User: The target is a DUF4287 domain-containing protein from Rhodospirillales: MAAKSRSEIIADIEAHVAKNGGDFAAWFTSVTANPKKALFQDHRLKTEGDAWICRRAMASDQASEVAEYFATVRGTKGGNRASGMDEEYVYAYKMKSHTRP

The starting design is an 87-residue minibinder: SLGTLPLAEARRIVRQLLAEKRKVFDQFVVIFHTIKAMKESGDSPLTKEQLEQIKERVAAEHFATFDVFDKPIEEVREAGRRGDALQ

Folding the sequences together gives this model.
Amino acid sequence: MAAKSRSEIIADIEAHVAKNGGDFAAWFTSVTANPKKALFQDHRLKTEGDAWICRRAMASDQASEVAEYFATVRGTKGGNRASGMDEEYVYAYKMKSHTRP
Amino acid sequence: SLGTLPLAEARRIVRQLLAEKRKVFDQFVVIFHTIKAMKESGDSPLTKEQLEQIKERVAAEHFATFDVFDKPIEEVREAGRRGDALQ
């Protein structure tokens, strides 16, 4: 997955949320070094039927800024917790009864 | 163009720039929380729509400020990569 700018990632996530109900409060955003583990193991998303998006930032600081932007400005759950030196992926998913934030 | 830098020097400069960027970012976070509190309390001469418009303008400045930091950070990172390749 090629890295994208912060602005491109924000636009991609906003468009994806808009296509899937447009309600940021129903979404969780965060960062990870391992998107497959985070989404499908830790958060319990299904490989089919769940709405989600993941993007690789150019650096972990940019990924964190995107996640924190969505939580702070758009009102998603989650956001950035100070972590990861190698967490270059930012992701969002629509929360459901079967998912675990 | 910064040409080449020793990798350790490039990492030090990037760390300094990221620290400065973080201080600015924290200021924007305070502003967004303040706007949210004003909307929720109703303790403001501004309407909820006006506060939302202000929030959108602040978000635009937030992005512009990050872009100002990101260019020199990437230039220093690239110069460090070039310097490391010469070892």
């Amino acid at each position: 997955m090629a890295a994208k700018s912060r602005s491109e990632i924000i636009a991609d996530i906003e468009a994806h949320v808009a296509k899937n109900g447009g309600d940021f409060a129903a979404w969780f955003t965060s960062v990870t070094a391992n998107p497959k583990k985070a989404l499908f193991q830790d958060h319990r998303l299904k490989t089919e039927g769940d709405a989600w998006i993941c993007r690789r930032a150019m650096a972990s600081d940019q990924a964190s800024e995107v996640a924190e932007y969505f939580a702070t400005v758009r009102g998603t759950k989650g956001g950035n917790r100070a972590s990861g030196m190698d967490e270059e992926y930012v992701y969002a998913y629509k929360m459901k009864s079967h998912t675990r934030p | 163009s910064l040409g080449t830098l020793p990798l350790a020097e490039a990492r030090r400069i990037v760390r300094q720039l990221l620290a400065e960027k973080r201080k600015v970012f924290d200021q924007f976070v305070v502003i967004f929380h303040t706007i949210k509190a004003m909307k929720e309390s109703g303790d403001s001469p501004l309407t909820k729509e006006q506060l939302e418009q202000i929030k959108e303008r602040v978000a635009a400045e937030h992005f512009a400020t990050f872009d100002v930091f990101d260019k020199p950070i990437e230039e220093v990172r690239e110069a460090g990569r070039r310097g490391d390749a010469l070892q």

Where do they meet?

Advisor: Binder helices 1 and 2 lie against a mostly helical site. The target offers positive R6 and R74, acidic D61, E65 and E68, and packing surface on I10, Y69, T72 and V73. All structures and binding effects here are computed estimates that experiments would have to confirm.

User: What does R22M+E56R do to the binder?

Advisor: Predicted affinity decreases. Binder R22 in helix 1 and E56 in helix 2 originally form salt bridges with target E68 and R74, respectively. The variant has no reliable pose, plausibly because methionine removes one charge pair and arginine turns the other into a repulsion.

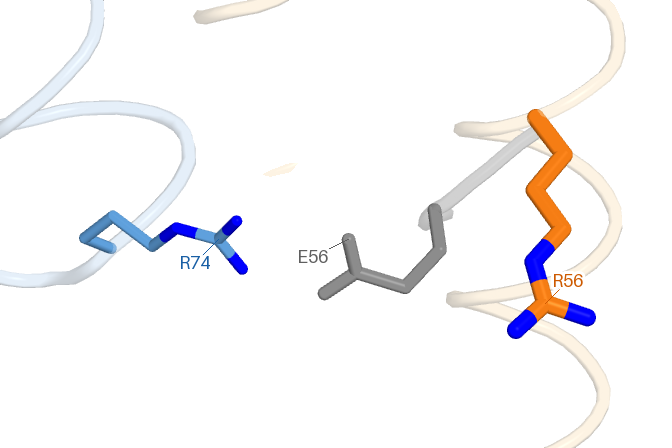
E56R overlaid on the earlier pose near target R74, with the old side chain gray, the new one orange and the target residue blue. Only one of the repeated predictions is pictured each time, with dashes for its possible hydrogen bonds; some don't hold up in repeat predictions, and the text doesn't count them.

User: How does D70H fare?

Advisor: It ranks lower than the start. In helix 2, binder D70 pairs with target R6 and hydrogen-bonds to target Q62, despite acidic neighbors. With histidine the binding mode is uncertain, suggesting that the carboxylate's contacts outweigh the nearby repulsion.

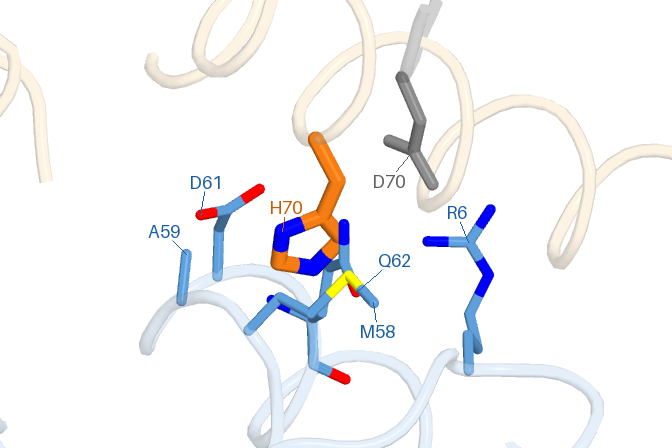
D70H overlaid on the earlier pose, with target R6, M58, A59, D61 and Q62.

User: What about L18K+R22K+F25M?

Advisor: The calculation disfavors it. Along helix 1, binder L18 rests against target D61, while binder R22 and F25 meet target E68 through charge and packing. The variant cannot be placed confidently, and no single substitution can be blamed.

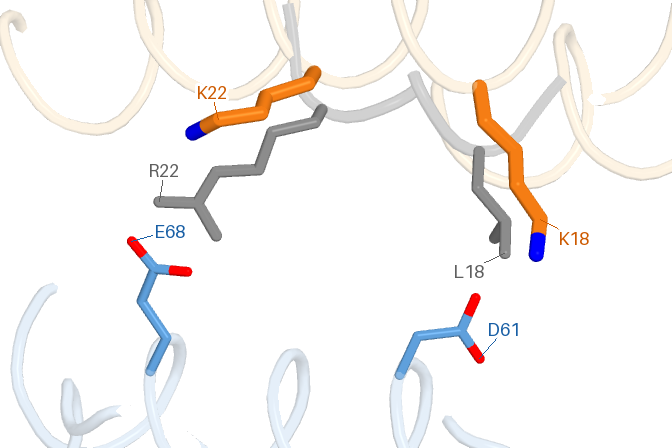
L18K and R22K beside target D61 and E68.

User: And L18I+K55E+R77V?

Advisor: This also ranks lower, with no dependable pose. It alters binder L18's packing and removes binder R77's salt bridge, both at target D61. Binder K55, in helix 2, donates a hydrogen bond to the backbone of target V73, which a glutamate side chain cannot do.

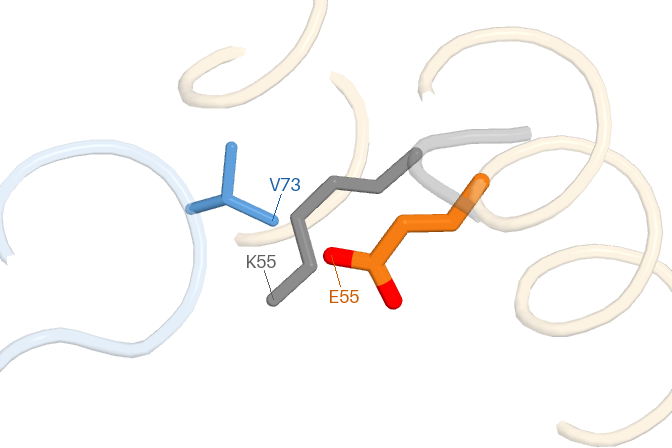
K55E beside target V73.

User: What does R77S do alone?

Advisor: Predicted affinity decreases, so the start remains the best design so far. Serine is too short and uncharged to reproduce this helix 2 salt bridge to target D61. The pose becomes uncertain, suggesting that the pair helps anchor the binder.

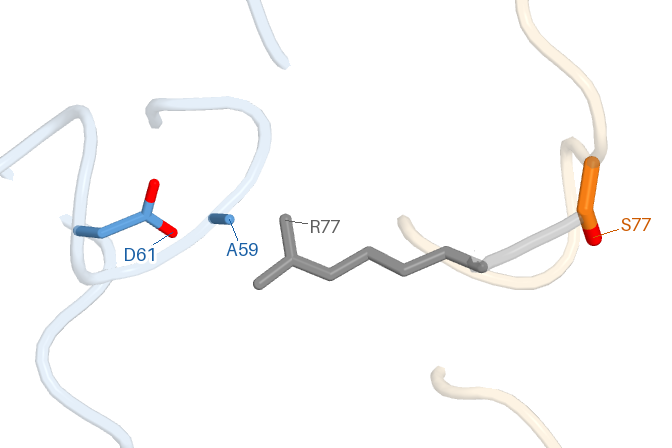
R77S overlaid on the earlier pose, with target A59 and D61.

User: What happens with K55L+H62L+D67S?

Advisor: Predicted affinity increases greatly, and all three helix 2 substitutions carry forward. Binder L55 trades a backbone hydrogen bond for nonpolar packing against target V73. Binder H62 only grazes target Y69, and its replacement has no stable contact. Binder S67 hydrogen-bonds to target R6 in place of a salt bridge.

Elsewhere, binder K36 gains a hydrogen bond to the backbone of target T72, binder A59 meets target Y69, and binder F66 leaves target R6. The helices may sit better, but the credit cannot be divided.

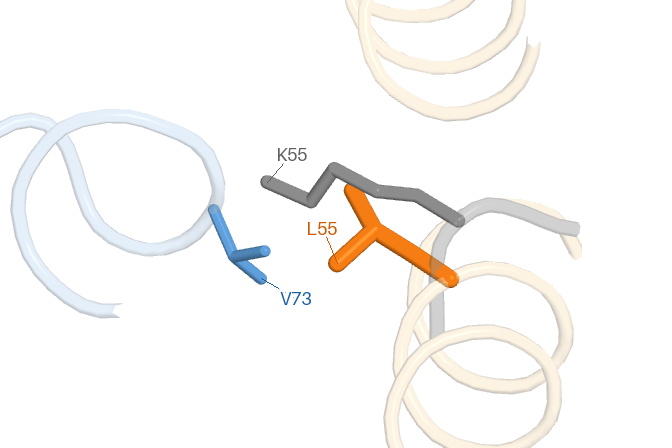
K55L beside target V73.

User: How does L18K+A59V+D70H compare with that design?

Advisor: It ranks lower. Binder K18 gains a salt bridge to target D61, but binder V59 only brushes target Y69, and binder H70 loses the pairing with target R6. The pose shifts, and binder K21 loses its own bridge to target D61. Since D70H is disfavored alone, it plausibly contributes here.

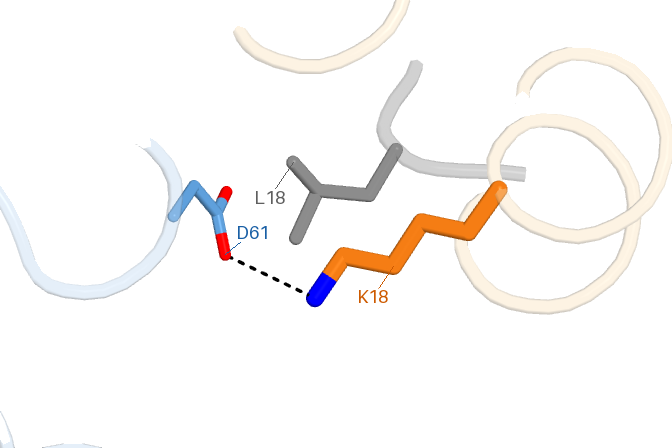
L18K beside target D61.

User: And F25K+L55V+I73K?

Advisor: It is strongly disfavored, with no trustworthy pose. Binder F25 and L55 had been supplying packing against target E68 and V73, while binder I73 hardly reaches target D61. Shrinking one hydrophobic side chain and replacing two with lysines may undermine the fit.

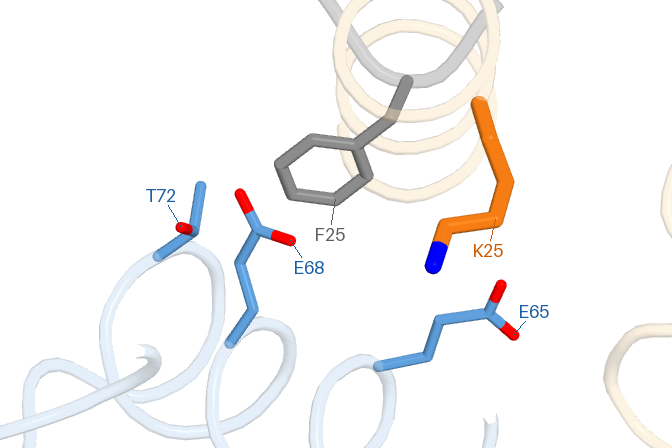
F25K with target E65, E68 and T72.

User: What does F66L do?

Advisor: It ranks far higher and becomes the best design so far. Either side chain at this helix 2 position lies against target E65. With leucine, binder K21 and F25 gain packing against target D61 and E65, respectively, although binder D26 approaches the like-charged target E68. The smaller residue may let helix 1 settle closer.

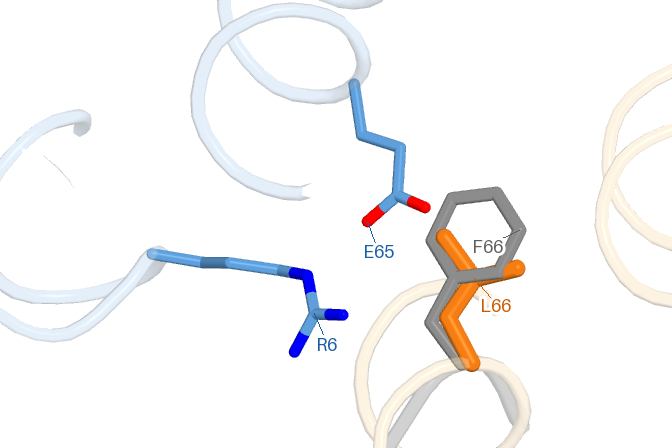
F66L with target R6 and E65.

User: What about R11S+F32L+E52M?

Advisor: Predicted affinity decreases sharply. In helix 1, binder position 11 has no lasting target contact either way, while L32 keeps target V73 but loses target T72. Binder V29 and K36 also lose that threonine. In helix 2, binder M52 gives up a salt bridge to target R74. Which change causes the drop is unresolved.

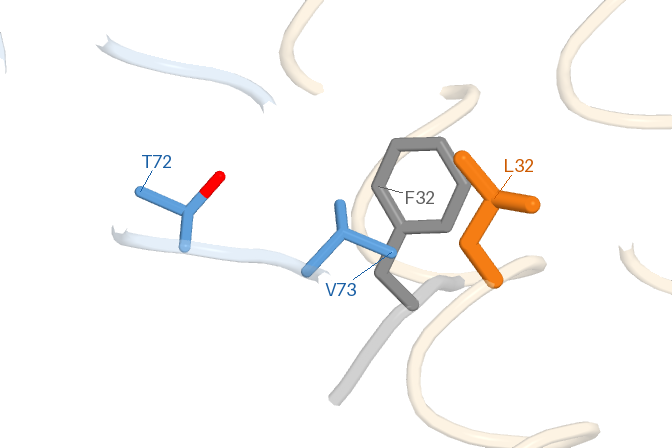
F32L with target T72 and V73.

User: And K36F?

Advisor: The calculation disfavors it. Phenylalanine cannot supply this helix 1 lysine's hydrogen bond to the backbone of target T72, and it only skims target V73. Binder K21 also loses packing, and binder E56 loses its bridge to target R74. A new hydrogen bond from binder D70 to target Q62 apparently does not compensate.

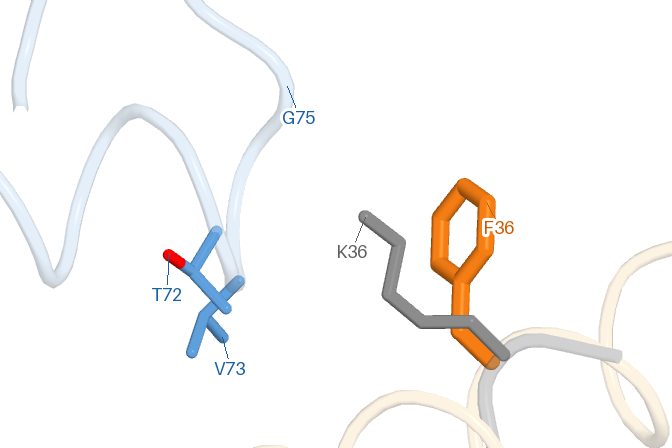
K36F with target T72, V73 and G75.

User: How does V29Y+F32Y+E52W fare?

Advisor: It ranks far lower. Both helix 1 tyrosines keep their packing partners, and binder Y32 adds a hydrogen bond to the backbone of target V73. However, binder W52 loses the bridge to target R74, and binder K21, K36 and L55 each lose a contact. Three larger side chains may crowd this end of the interface.

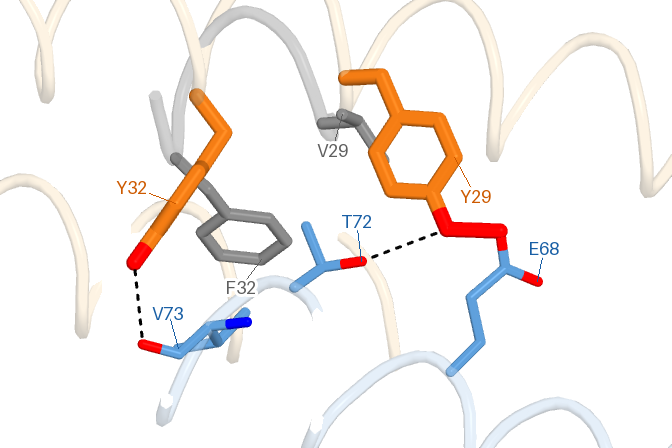
V29Y and F32Y with target E68, T72 and V73.

User: What happens with F32M+S67E?

Advisor: Predicted affinity is about unchanged, and the variant is not kept. Binder M32 retains target V73 but loses target T72, while binder E67, like serine in this background, scarcely reaches target R6. Binder H33 takes over from K36 at the backbone of target T72, and binder V29 and E56 lose contacts. Reduced packing at that threonine therefore seems tolerable.

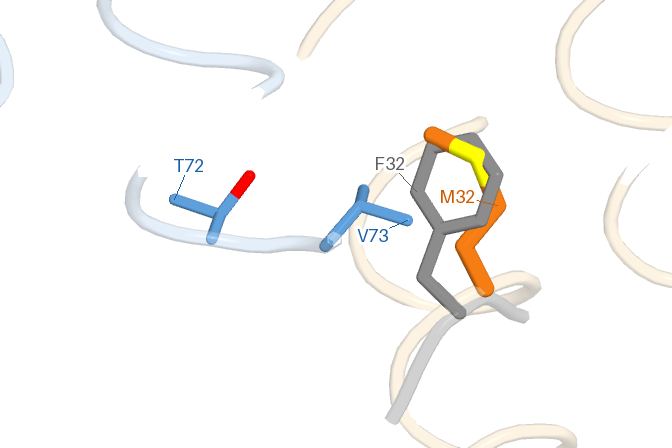
F32M with target T72 and V73.

User: And S67D alone?

Advisor: It ranks about the same, so serine stays. Aspartate restores the starting salt bridge to target R6, while binder L66 and D70 gain contacts and K21 loses one. The contacts do not explain why the added charge pair brings no predicted benefit.

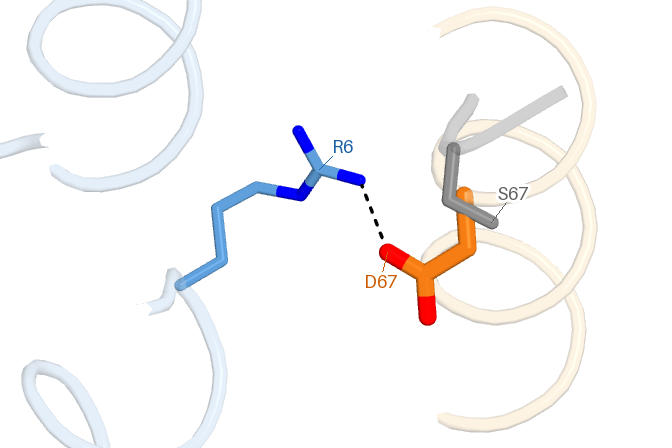
S67D beside target R6.

User: What does R22P do?

Advisor: Predicted affinity decreases greatly, and no reliable pose emerges. Proline removes the charge that pairs binder R22 with target E68. It also lacks the backbone hydrogen needed for helical hydrogen bonding, so it probably distorts helix 1.

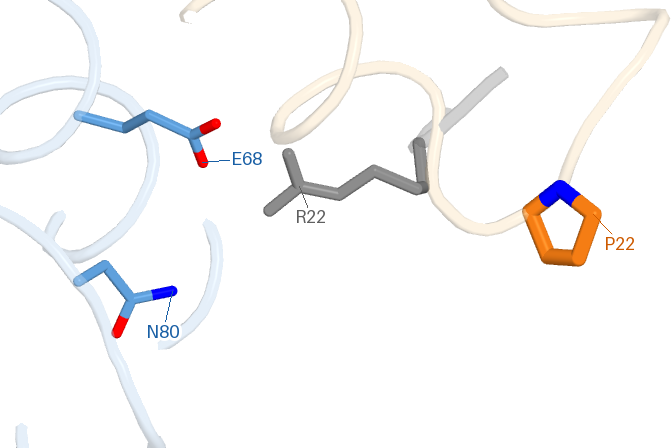
R22P overlaid on the earlier pose, with target E68 and N80.

User: What about E52A?

Advisor: The ranking is essentially unchanged, and glutamate stays. Alanine loses the salt bridge to target R74 without making a replacement. That bridge appears dispensable, perhaps because binder E56 pairs with the same arginine, so its loss alone is unlikely to explain the variants containing E52M or E52W.

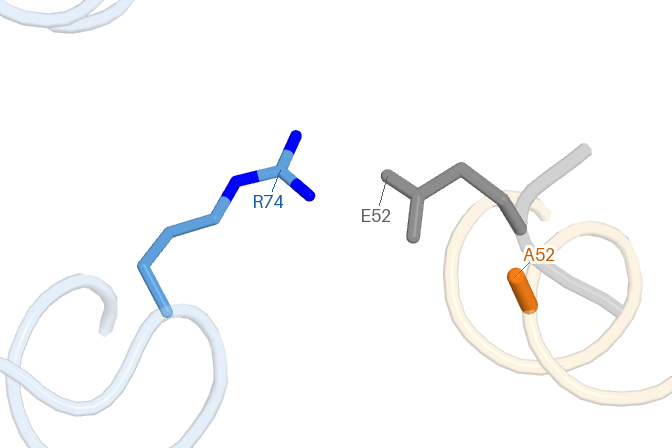
E52A beside target R74.

User: And L55K+F63L?

Advisor: The calculation favors it, and both substitutions are kept. Binder K55 exchanges packing for its original hydrogen bond to the backbone of target V73, despite lying near positive target R74. In helix 2, binder L63 keeps target I10 and Y69 but leaves target R6, which gains packing from binder L66 and a hydrogen bond from binder S67. Binder K21, K36 and E52 each lose a contact. Leucine may give target R6 more room, though neither substitution is tested alone.

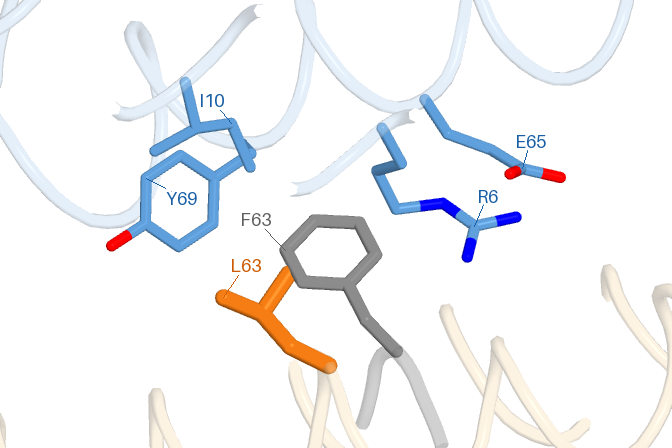
F63L with target R6, I10, E65 and Y69.

User: Which design ranks highest overall?

Advisor: The one carrying H62L+F63L+F66L+D67S, with binder position 55 back at lysine. It ranks far higher than the start and has a confidently predicted interface.

Its sequence is: SLGTLPLAEARRIVRQLLAEKRKVFDQFVVIFHTIKAMKESGDSPLTKEQLEQIKERVAAELLATLSVFDKPIEEVREAGRRGDALQ

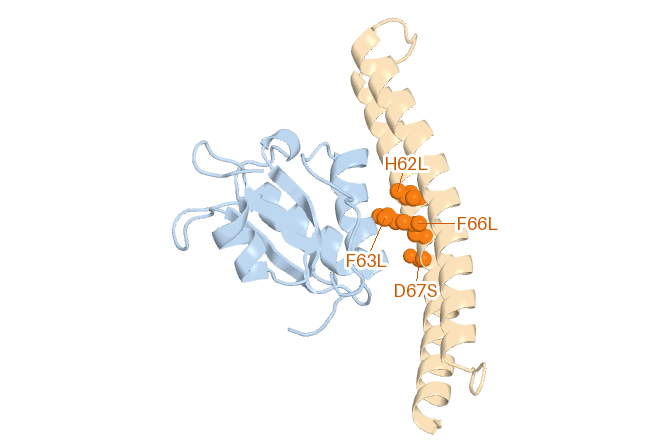
The final complex, with the target pale blue, the binder pale orange and side chains that differ from the start as orange spheres.

User: What does this target want from a binder?

Advisor: The predictions favor complementary charges: binder D70 for target R6, binder R77 for target D61, and binder R22 for target E68. The final design also pairs binder K21 with target D61 and E65, and binder E56 with target R74. Salt bridges from binder positions 52 and 67 appear optional.

For packing, they favor leucine over phenylalanine at binder position 66, and possibly at 63. Hydrophobic binder L18, F25, V29 and F32 line helix 1, with methionine apparently tolerated at 32. Binder position 55 can meet target V73 with either lysine or leucine.

They disfavor proline at binder position 22, phenylalanine at 36, and loss of charge at 70 or 77. Charge reversals at binder positions 55 and 56, lysine at 25, and larger aromatics at 29, 32 and 52 also look unfavorable, though that evidence comes only from combined substitutions.